The target is LSm6, a eukaryotic Sm-like protein that forms part of the protein ring associated with U6 snRNA. Its binding site consists of an exposed β-strand edge and a neighbouring hydrophobic patch, supplied largely by a helix.

Target sequence: MASSTGAQKPKDFLKQILGRPVLVKLNSGSDYRGVLSCLDGHMNIALEQTEEYCEGQLKNKYGDCFLRGNNVLYISTQKTQRRAQ

Starting minibinder, 69 residues: MIEIDYNKAPKTIRRVVYEILDDHIRVNLDPEISLYRVPLDGKTYILEIVEEYDEDEDEPEYYIRLFKQ

Predicted complex (target, then binder):
Amino acid sequence: MASSTGAQKPKDFLKQILGRPVLVKLNSGSDYRGVLSCLDGHMNIALEQTEEYCEGQLKNKYGDCFLRGNNVLYISTQKTQRRAQ
Amino acid sequence: MIEIDYNKAPKTIRRVVYEILDDHIRVNLDPEISLYRVPLDGKTYILEIVEEYDEDEDEPEYYIRLFKQ
């Protein structure tokens, strides 16, 4: 009879940022920017149109890129940046 | 990954979360939604930080959710 929990699972939350431009910071200090195509509960990340930055400098451009969750420090959605303050 | 009540979480993770949140606010990234991977004591937590603006105030409000893998 336990049929109506209504509780949102962590996977449902993770889906709300799919398709958004994101910044991924790795434990190494590298930044990856791209469009989020996949994210799971282990922080494994797939990006499209990916650019890698190190110390603010563009290092590489990739098409599709996969980042292993154990290397990820954080992932953030990006707001529109009209003013660099 | 299972959401846990921050107020019932162990003191060690609450302390780390506080430090992460403090640094997040100071870094001036101003993102909308962030997920941090927090390894601690052989376990991994995920910290969600959401920044929202209140129409009546100029400063954002920060909300957190904590998950355990």

Every structure and binding effect described here is a prediction from computer-built interfaces, not a measurement.

At the start, the binder's first strand pairs with the target's edge: binder Ile33, Leu35 and Arg37 form backbone hydrogen bonds with target Thr77, Ile75 and Leu73, respectively. Their side chains meet the patch containing target Phe13, Ile17 and Met43, while binder Ser34 and Tyr36 lie against target Ser76 and Tyr74. At one end, acidic binder residues pair with target Arg20 and Lys79. Each round makes mutations in the best binder so far, called the template.

Round 1 introduces Ser34Thr in the first strand and Glu48Leu in the second. The serine hydrogen-bonds to target Ser76, and the glutamate rests against target Phe13. Predicted binding is stronger, and both mutations enter the template. Thr34 keeps the hydrogen bond and also reaches target Tyr74, while Leu48 stays on Phe13, which binder Leu35 no longer touches. Threonine suits a strand, and leucine suits an aromatic neighbour better than a carboxylate does, so either could be responsible.

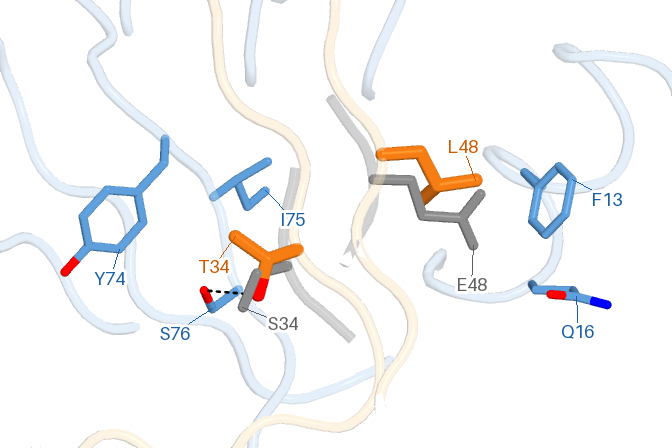
Ser34Thr and Glu48Leu near target Phe13, Tyr74 and Ser76, with old side chains gray, new ones orange and target residues blue. Each close-up shows one of several predicted models, with close polar atoms joined by dashes; the description keeps to bonds found in a majority of the models.

Round 2 combines the loop mutations Asn28Ser, Asp54Pro, Glu59Lys and Gln69Asp. Of the original residues, only Gln69 has a steady partner, hydrogen-bonding to the backbone of target Gly41. Predicted binding weakens, so the template stays. None of the replacements engages the target. Aspartate may be too short to make a substitute contact, although the other mutations could also disturb the binder's loops.

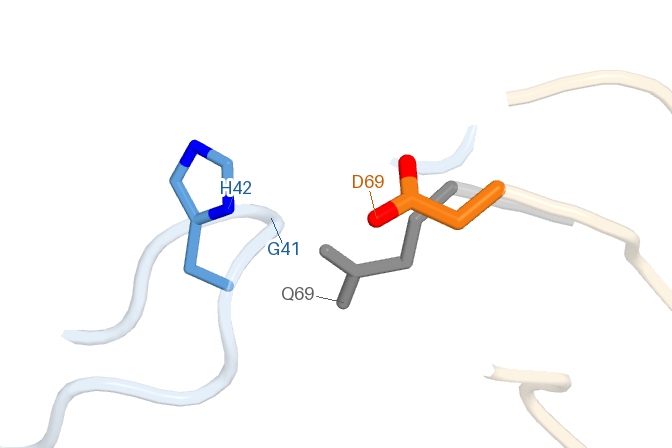
Gln69Asp beside target Gly41 and His42.

Round 3 tests the strand mutations Glu32Tyr and Leu48Ile. Glu32 forms a salt bridge with target Arg20 and leans on target Lys79, while Leu48 contacts target Phe13. The variant is predicted to bind more weakly and is set aside. Ile48 still meets Phe13, but Tyr32 retains only a backbone hydrogen bond to target Thr77. Losing touch with both basic residues is the likeliest cost.

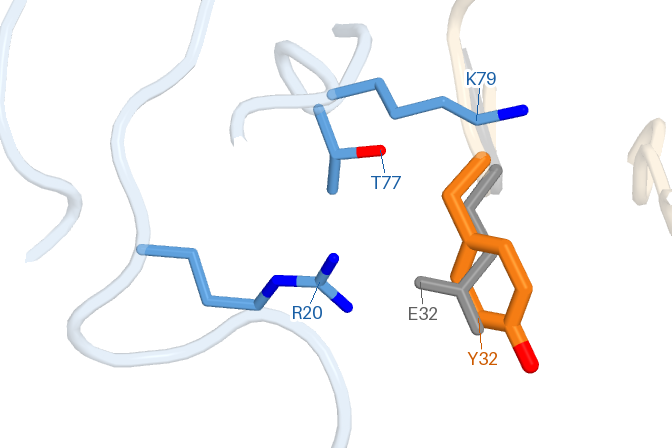
Glu32Tyr with target Arg20, Thr77 and Lys79.

Round 4 alters the first strand with Glu32Tyr, Ile33His, Tyr36Gln and Arg37Leu. The original side chains contact target Arg20, Ile17, Tyr74 and Met43, respectively, and Arg37 also bonds to the backbone of target Gly69 and Asn70. Predicted binding is far weaker. The discarded variant cannot be placed reliably on the target, so its contacts are unknown. Plausibly, strand pairing needs more side-chain support than remains.

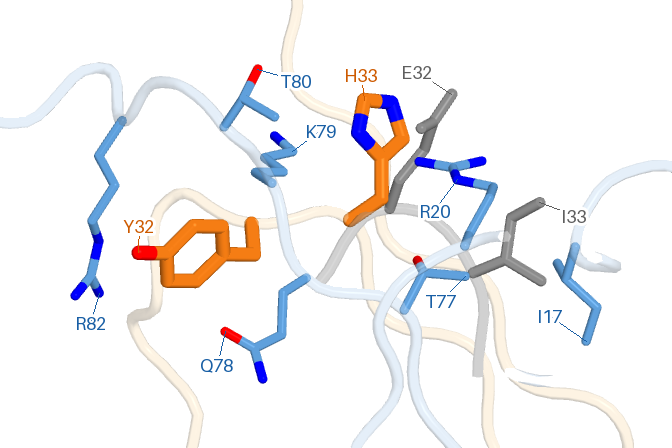
Glu32Tyr and Ile33His laid onto the template's pose, near target Ile17, Arg20 and Thr77.

In round 5, Leu35Pro and Arg37Asp replace the residues paired with target Ile75 and Leu73. The result is much weaker predicted binding, and neither is kept. No dependable arrangement of the complex emerges, but chemistry suggests why. Proline lacks the backbone NH used in strand pairing, and aspartate cannot donate arginine's side-chain hydrogen bonds.

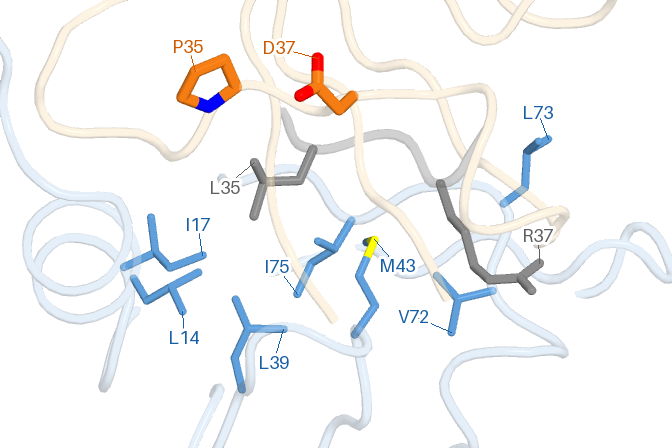
Leu35Pro and Arg37Asp laid onto the template's pose, near target Met43, Leu73 and Ile75.

Round 6 pairs Thr34Tyr with Arg37Gln. The threonine touches target Tyr74 and bonds to Ser76, while the arginine lies along target Met43 and Asn70. Predicted binding is far weaker than the template's. Tyr34 keeps the packing but loses the hydrogen bond. Gln37 bonds to the backbone of target Gly69 and Val72 but leaves Asn70, and binder Leu35 slips off target Ile75. Together, the rejected mutations probably loosen the fit along the strand.

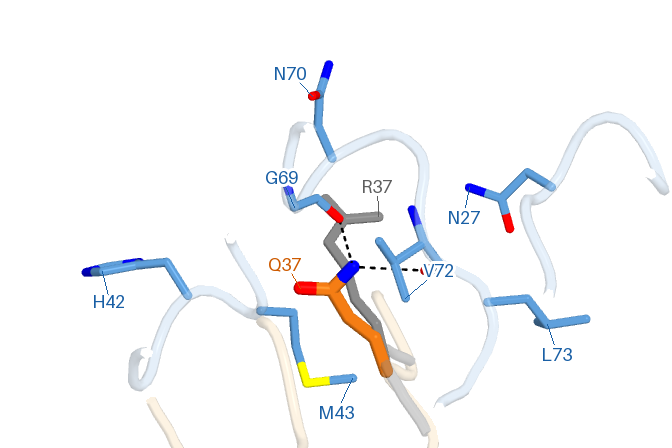
Arg37Gln among target Met43, Gly69, Asn70 and Val72.

Round 7 makes Glu32Arg, Asp54Glu, Glu55Gln and Phe67Tyr. Glu32 pairs with target Arg20, Phe67 in the third strand touches target Pro10, and the two loop residues lack steady partners. Binding is predicted to be weaker, and the template stands. Tyr67 preserves the Pro10 contact, whereas Arg32 loses the salt bridge and the contact with target Lys79. A positive charge is probably unwelcome beside these basic residues.

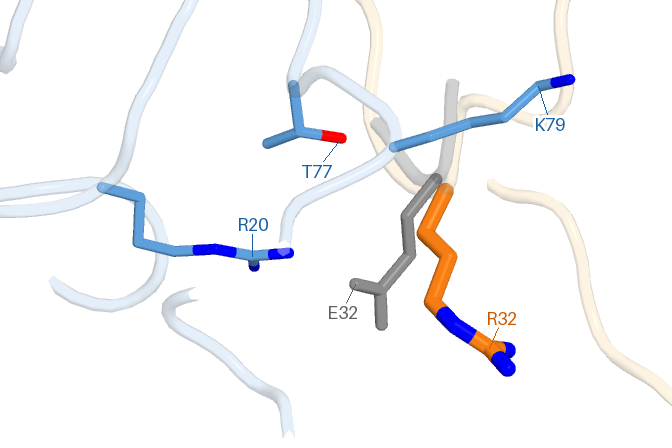
Glu32Arg near target Arg20, Thr77 and Lys79.

Round 8 lengthens two loop residues that have no lasting target contact, through Asp54Glu and Asp58Glu. Predicted binding is essentially unchanged, and the template is retained. Binder Glu32 loses its contact with target Lys79, and neither new glutamate finds a partner. Such conservative changes outside the interface seem to matter little.

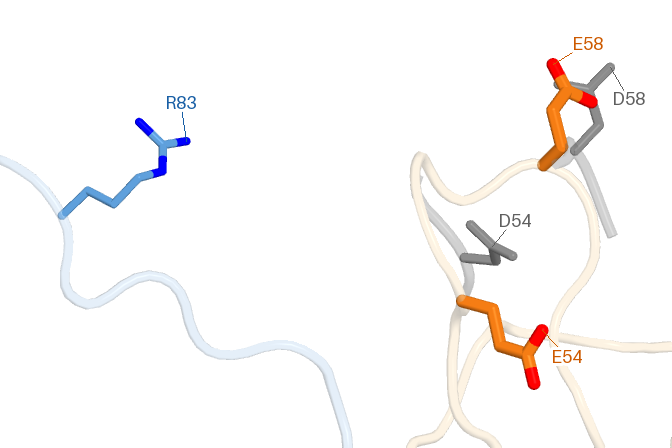
Asp54Glu and Asp58Glu with target Arg83.

Round 9 brings together Pro31Thr, Thr34Tyr, Asp56Trp and Arg65Trp. Pro31 and Thr34 both touch target Ser76, and Asp56 has no steady contact. Arg65, in the third strand, meets target Phe13 and bonds to the backbone of target Gln8. Predicted binding weakens sharply, and the set is dropped. Thr31 adds target Thr77 and Trp65 covers target Pro10 and Phe13, but binder Leu48 leaves Phe13 and the bonds to Ser76 and Gln8 disappear. Added bulk apparently does not compensate for the interactions it displaces.

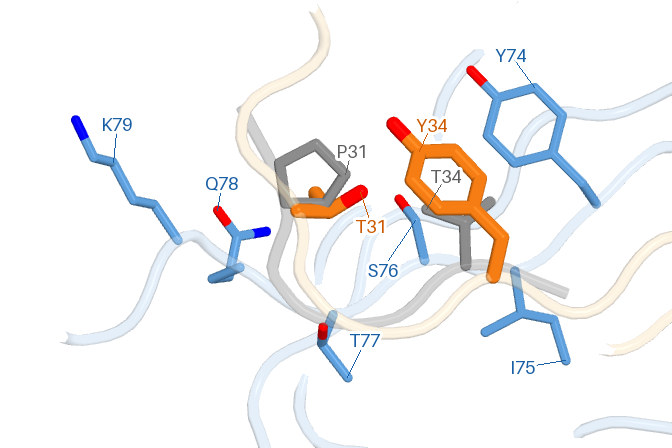
Thr34Tyr and Pro31Thr along target Tyr74, Ser76 and Thr77.

Round 10 tries Glu32Pro, Ile33Val, Glu51His and Gln69Glu. The two glutamates form salt bridges with target Arg20 and Lys79, Ile33 contacts target Ile17, and Gln69 bonds to target Gly41. Predicted binding stays about level, so the template is unchanged. Both salt bridges go, but Pro32 still rests on Lys79, Val33 touches target Phe13, Ile17 and Thr77, and Glu69 hydrogen-bonds to target His42. Gains may balance losses, and glutamate at position 32 is evidently replaceable in this setting.

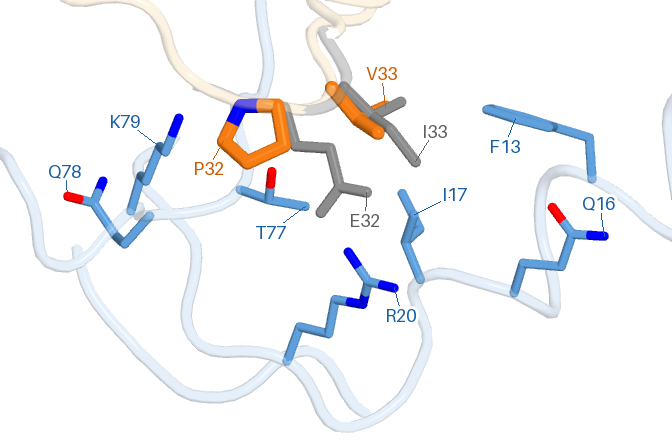
Ile33Val and Glu32Pro near target Phe13, Ile17, Arg20 and Lys79.

Round 11 makes the loop mutations Glu3Val and Glu57Asp. Glu3 only grazes target Ala7 and Gln8, and Glu57 has no regular partner. The pair gives weaker predicted binding and is not carried forward. Val3 now contacts target Pro10, and binder Leu35 gains target Met43, so the contacts do not explain the decline.

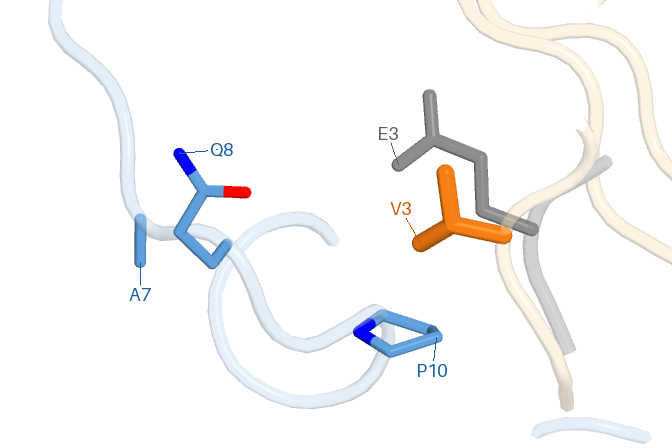
Glu3Val beside target Ala7, Gln8 and Pro10.

Round 12 also changes loops, with Met1Pro, Pro31Ala, Asp54Tyr and Glu57Asp. Met1 touches target Pro10 and Pro31 touches target Ser76, while neither acidic residue is engaged. Predicted binding is much weaker, leaving the template in place. The binder sits differently: Pro1 and Ala31 lack steady contacts, Tyr54 meets target Arg82, and Asp57 brushes target Lys79. Losing the methionine's packing may contribute to the shift, but its effect is not isolated.

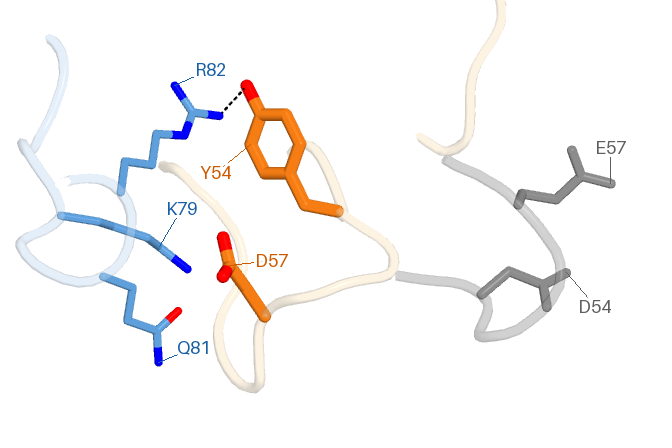
Glu57Asp and Asp54Tyr near target Lys79, Gln81 and Arg82, with the template laid onto the variant's pose.

Round 13 combines Thr34Leu, Leu35Phe, Asp54Glu and Glu57Tyr. Thr34 bonds to target Ser76 and Leu35 lies against target Ile75, whereas the loop residues hold no contact. The prediction is for far weaker binding, and the variant is discarded. Phe35 additionally reaches target Phe13, Leu14 and Ile17, but the Leu34 side chain cannot bond to Ser76. That loss, or crowding by the larger side chains, may outweigh the extra packing.

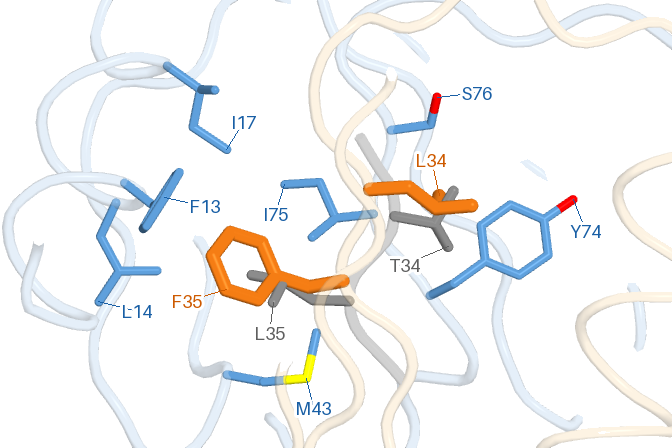
Leu35Phe and Thr34Leu with target Phe13, Leu14, Ile17, Ile75 and Ser76.

Round 14 introduces Met1Glu, Leu29Lys, Glu32Ser and Glu55Asn. The first three original residues contact target Pro10, Tyr74 and Arg20, respectively, and Glu55 has no steady partner. Predicted binding comes out weaker, so none is adopted. Glu1 remains on Pro10, Lys29 leaves Tyr74, and Ser32 hydrogen-bonds to target Arg20 and Thr77 but no longer touches Lys79. These neutral bonds may not repay the lost packing and salt bridge.

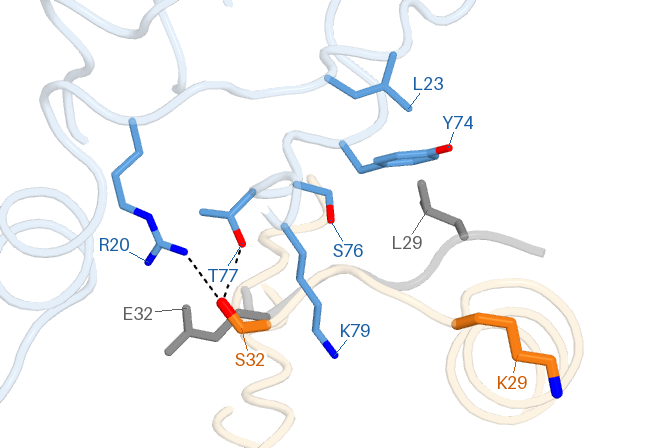
Glu32Ser and Leu29Lys near target Arg20, Tyr74 and Thr77.

Round 15 tests Ile33Phe, Leu35Glu, Glu55Ala and Gln69Val. Ile33 and Leu35 sit against target Ile17 and Ile75, Gln69 bonds to target Gly41, and Glu55 is unengaged. Predicted binding is far weaker, and the template holds. The modelled placement is too uncertain to reveal contacts. A likely problem is the charge of Glu35 facing a hydrophobic patch, perhaps compounded by the bulk of Phe33.

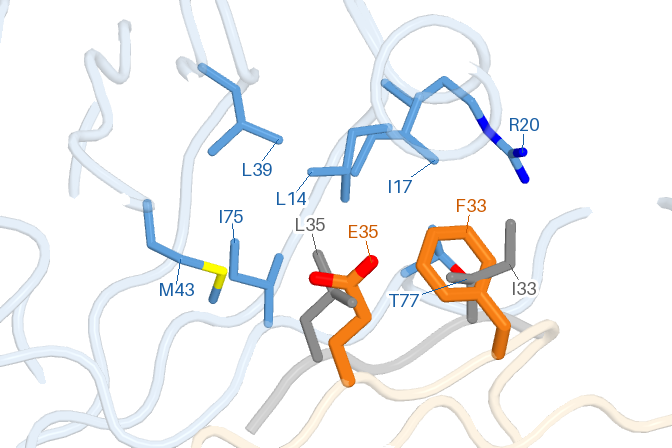
Ile33Phe and Leu35Glu with target Leu14, Ile17, Met43 and Ile75.

Round 16 makes Glu55Gly, Glu57Asp and Asp58Pro in a loop, together with Tyr63Phe in the third strand. None of these positions touches the target consistently. Predicted binding is about the same, and the template is kept. The replacements also stay out of contact, which probably explains why even glycine and proline are tolerated.

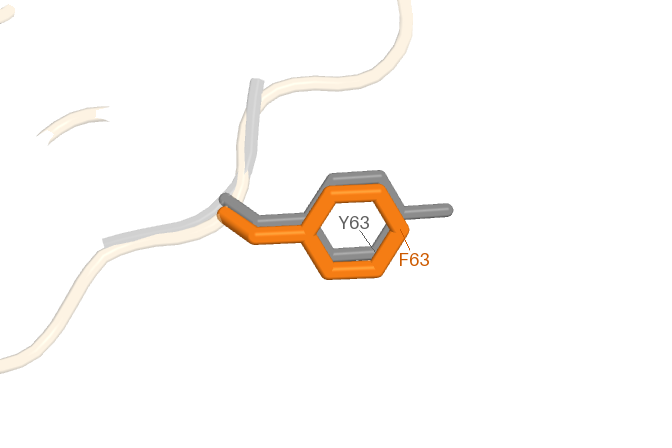
Tyr63Phe, with no target residue near enough to be drawn.

Round 17 pairs Leu35Met with Arg37Val. Leu35 contacts target Ile75, while Arg37 lies on target Met43 and bonds to the backbone of target Gly69 and Asn70. Weaker predicted binding rules the pair out. Both positions keep their strand pairing, but Met35 shifts from Ile75 to target Leu14 and Met43, and Val37 meets target Met43 and Val72 without arginine's side-chain hydrogen bonds. Hydrophobic contact seems an incomplete substitute for those bonds, though the methionine may also contribute.

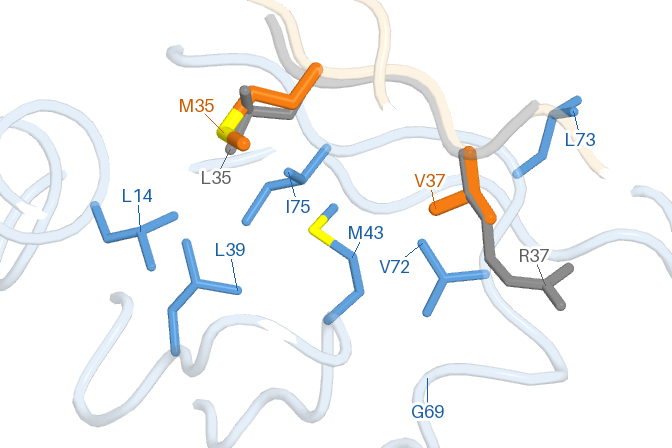
Leu35Met and Arg37Val among target Leu14, Met43, Val72 and Ile75.

Round 18 combines the loop mutations Pro31Ala, Asp54Tyr, Glu55Asp and Gln69Val. Pro31 rests on target Ser76, Gln69 bonds to target Gly41, and the other two lack steady contacts. Predicted binding is stronger, and this variant becomes the template. Ala31 only skims the target strand, but its neighbour Asp30 gains a backbone hydrogen bond with target Lys79, and Val69 settles against target His42. Binder Leu35 adds target Met43, while binder Arg37 trades its bond to target Asn70 for packing against Gly69. Removing the proline may let the strand pairing extend, although no single mutation can be credited. Pro31Ala and Asp54Tyr also appear in round 12, a reminder that the accompanying mutations matter.

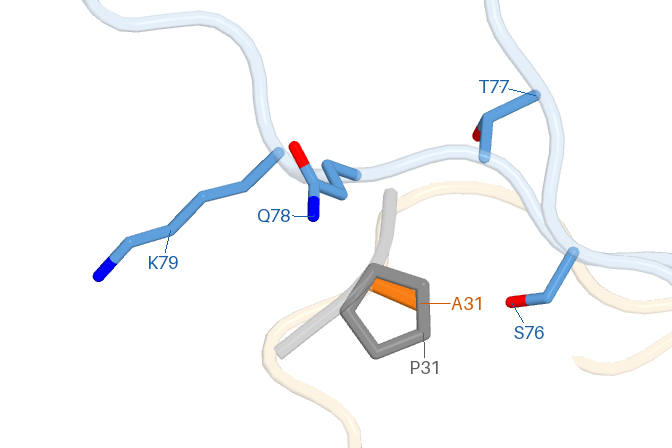
Pro31Ala beside target Ser76, Thr77, Gln78 and Lys79.

The round 18 design is the best overall, with far stronger predicted binding than the starting binder and a confidently modelled interface. It carries Pro31Ala, Ser34Thr, Glu48Leu, Asp54Tyr, Glu55Asp and Gln69Val.

Final sequence: MIEIDYNKAPKTIRRVVYEILDDHIRVNLDAEITLYRVPLDGKTYILLIVEEYYDDEDEPEYYIRLFKV

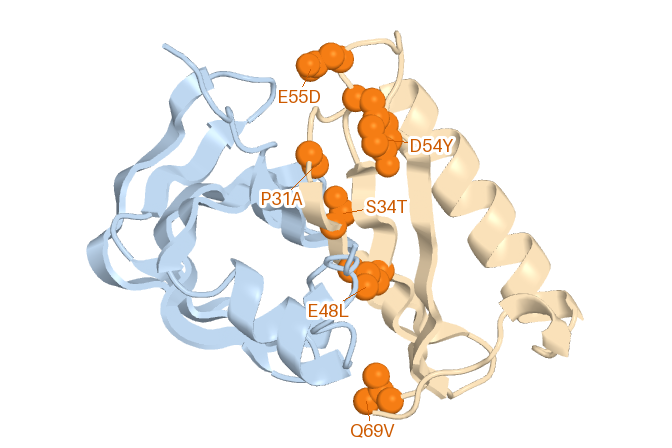
The whole final complex, with the target pale blue, the binder pale orange and side chains that differ from the start as orange spheres.

The predictions favor a binder that pairs a strand with the target's edge from Leu73 to Thr77, through binder positions 33, 35 and 37, with a further backbone bond from position 30 to target Lys79. Because mutations arrive in groups, the preferences at single positions are inferences. Moderate aliphatic side chains suit the hydrophobic side: isoleucine or possibly valine at 33, and leucine at 35. Position 34 favors a small hydroxyl residue such as threonine, which bonds to target Ser76. Position 37 favors arginine, which can both lie along target Met43 and bond to the backbone of target Gly69.

Around this strand, the best design covers target Phe13 with Met1, Leu48 and Phe67, target Met43 with Ile46, target Tyr74 with Leu29 and Tyr36, and target His42 with Val69. Glutamate at binder position 32 complements target Arg20 and Lys79, although proline is tolerated in one combination. The binder loop from 54 to 58 offers little direct contact and accepts several substitutions. The predictions argue against proline or acidic residues at 35 and 37, bulky residues at 34, a positive charge at 32, and extra hydrophobic contact bought at the expense of the hydrogen bonds along the paired strand.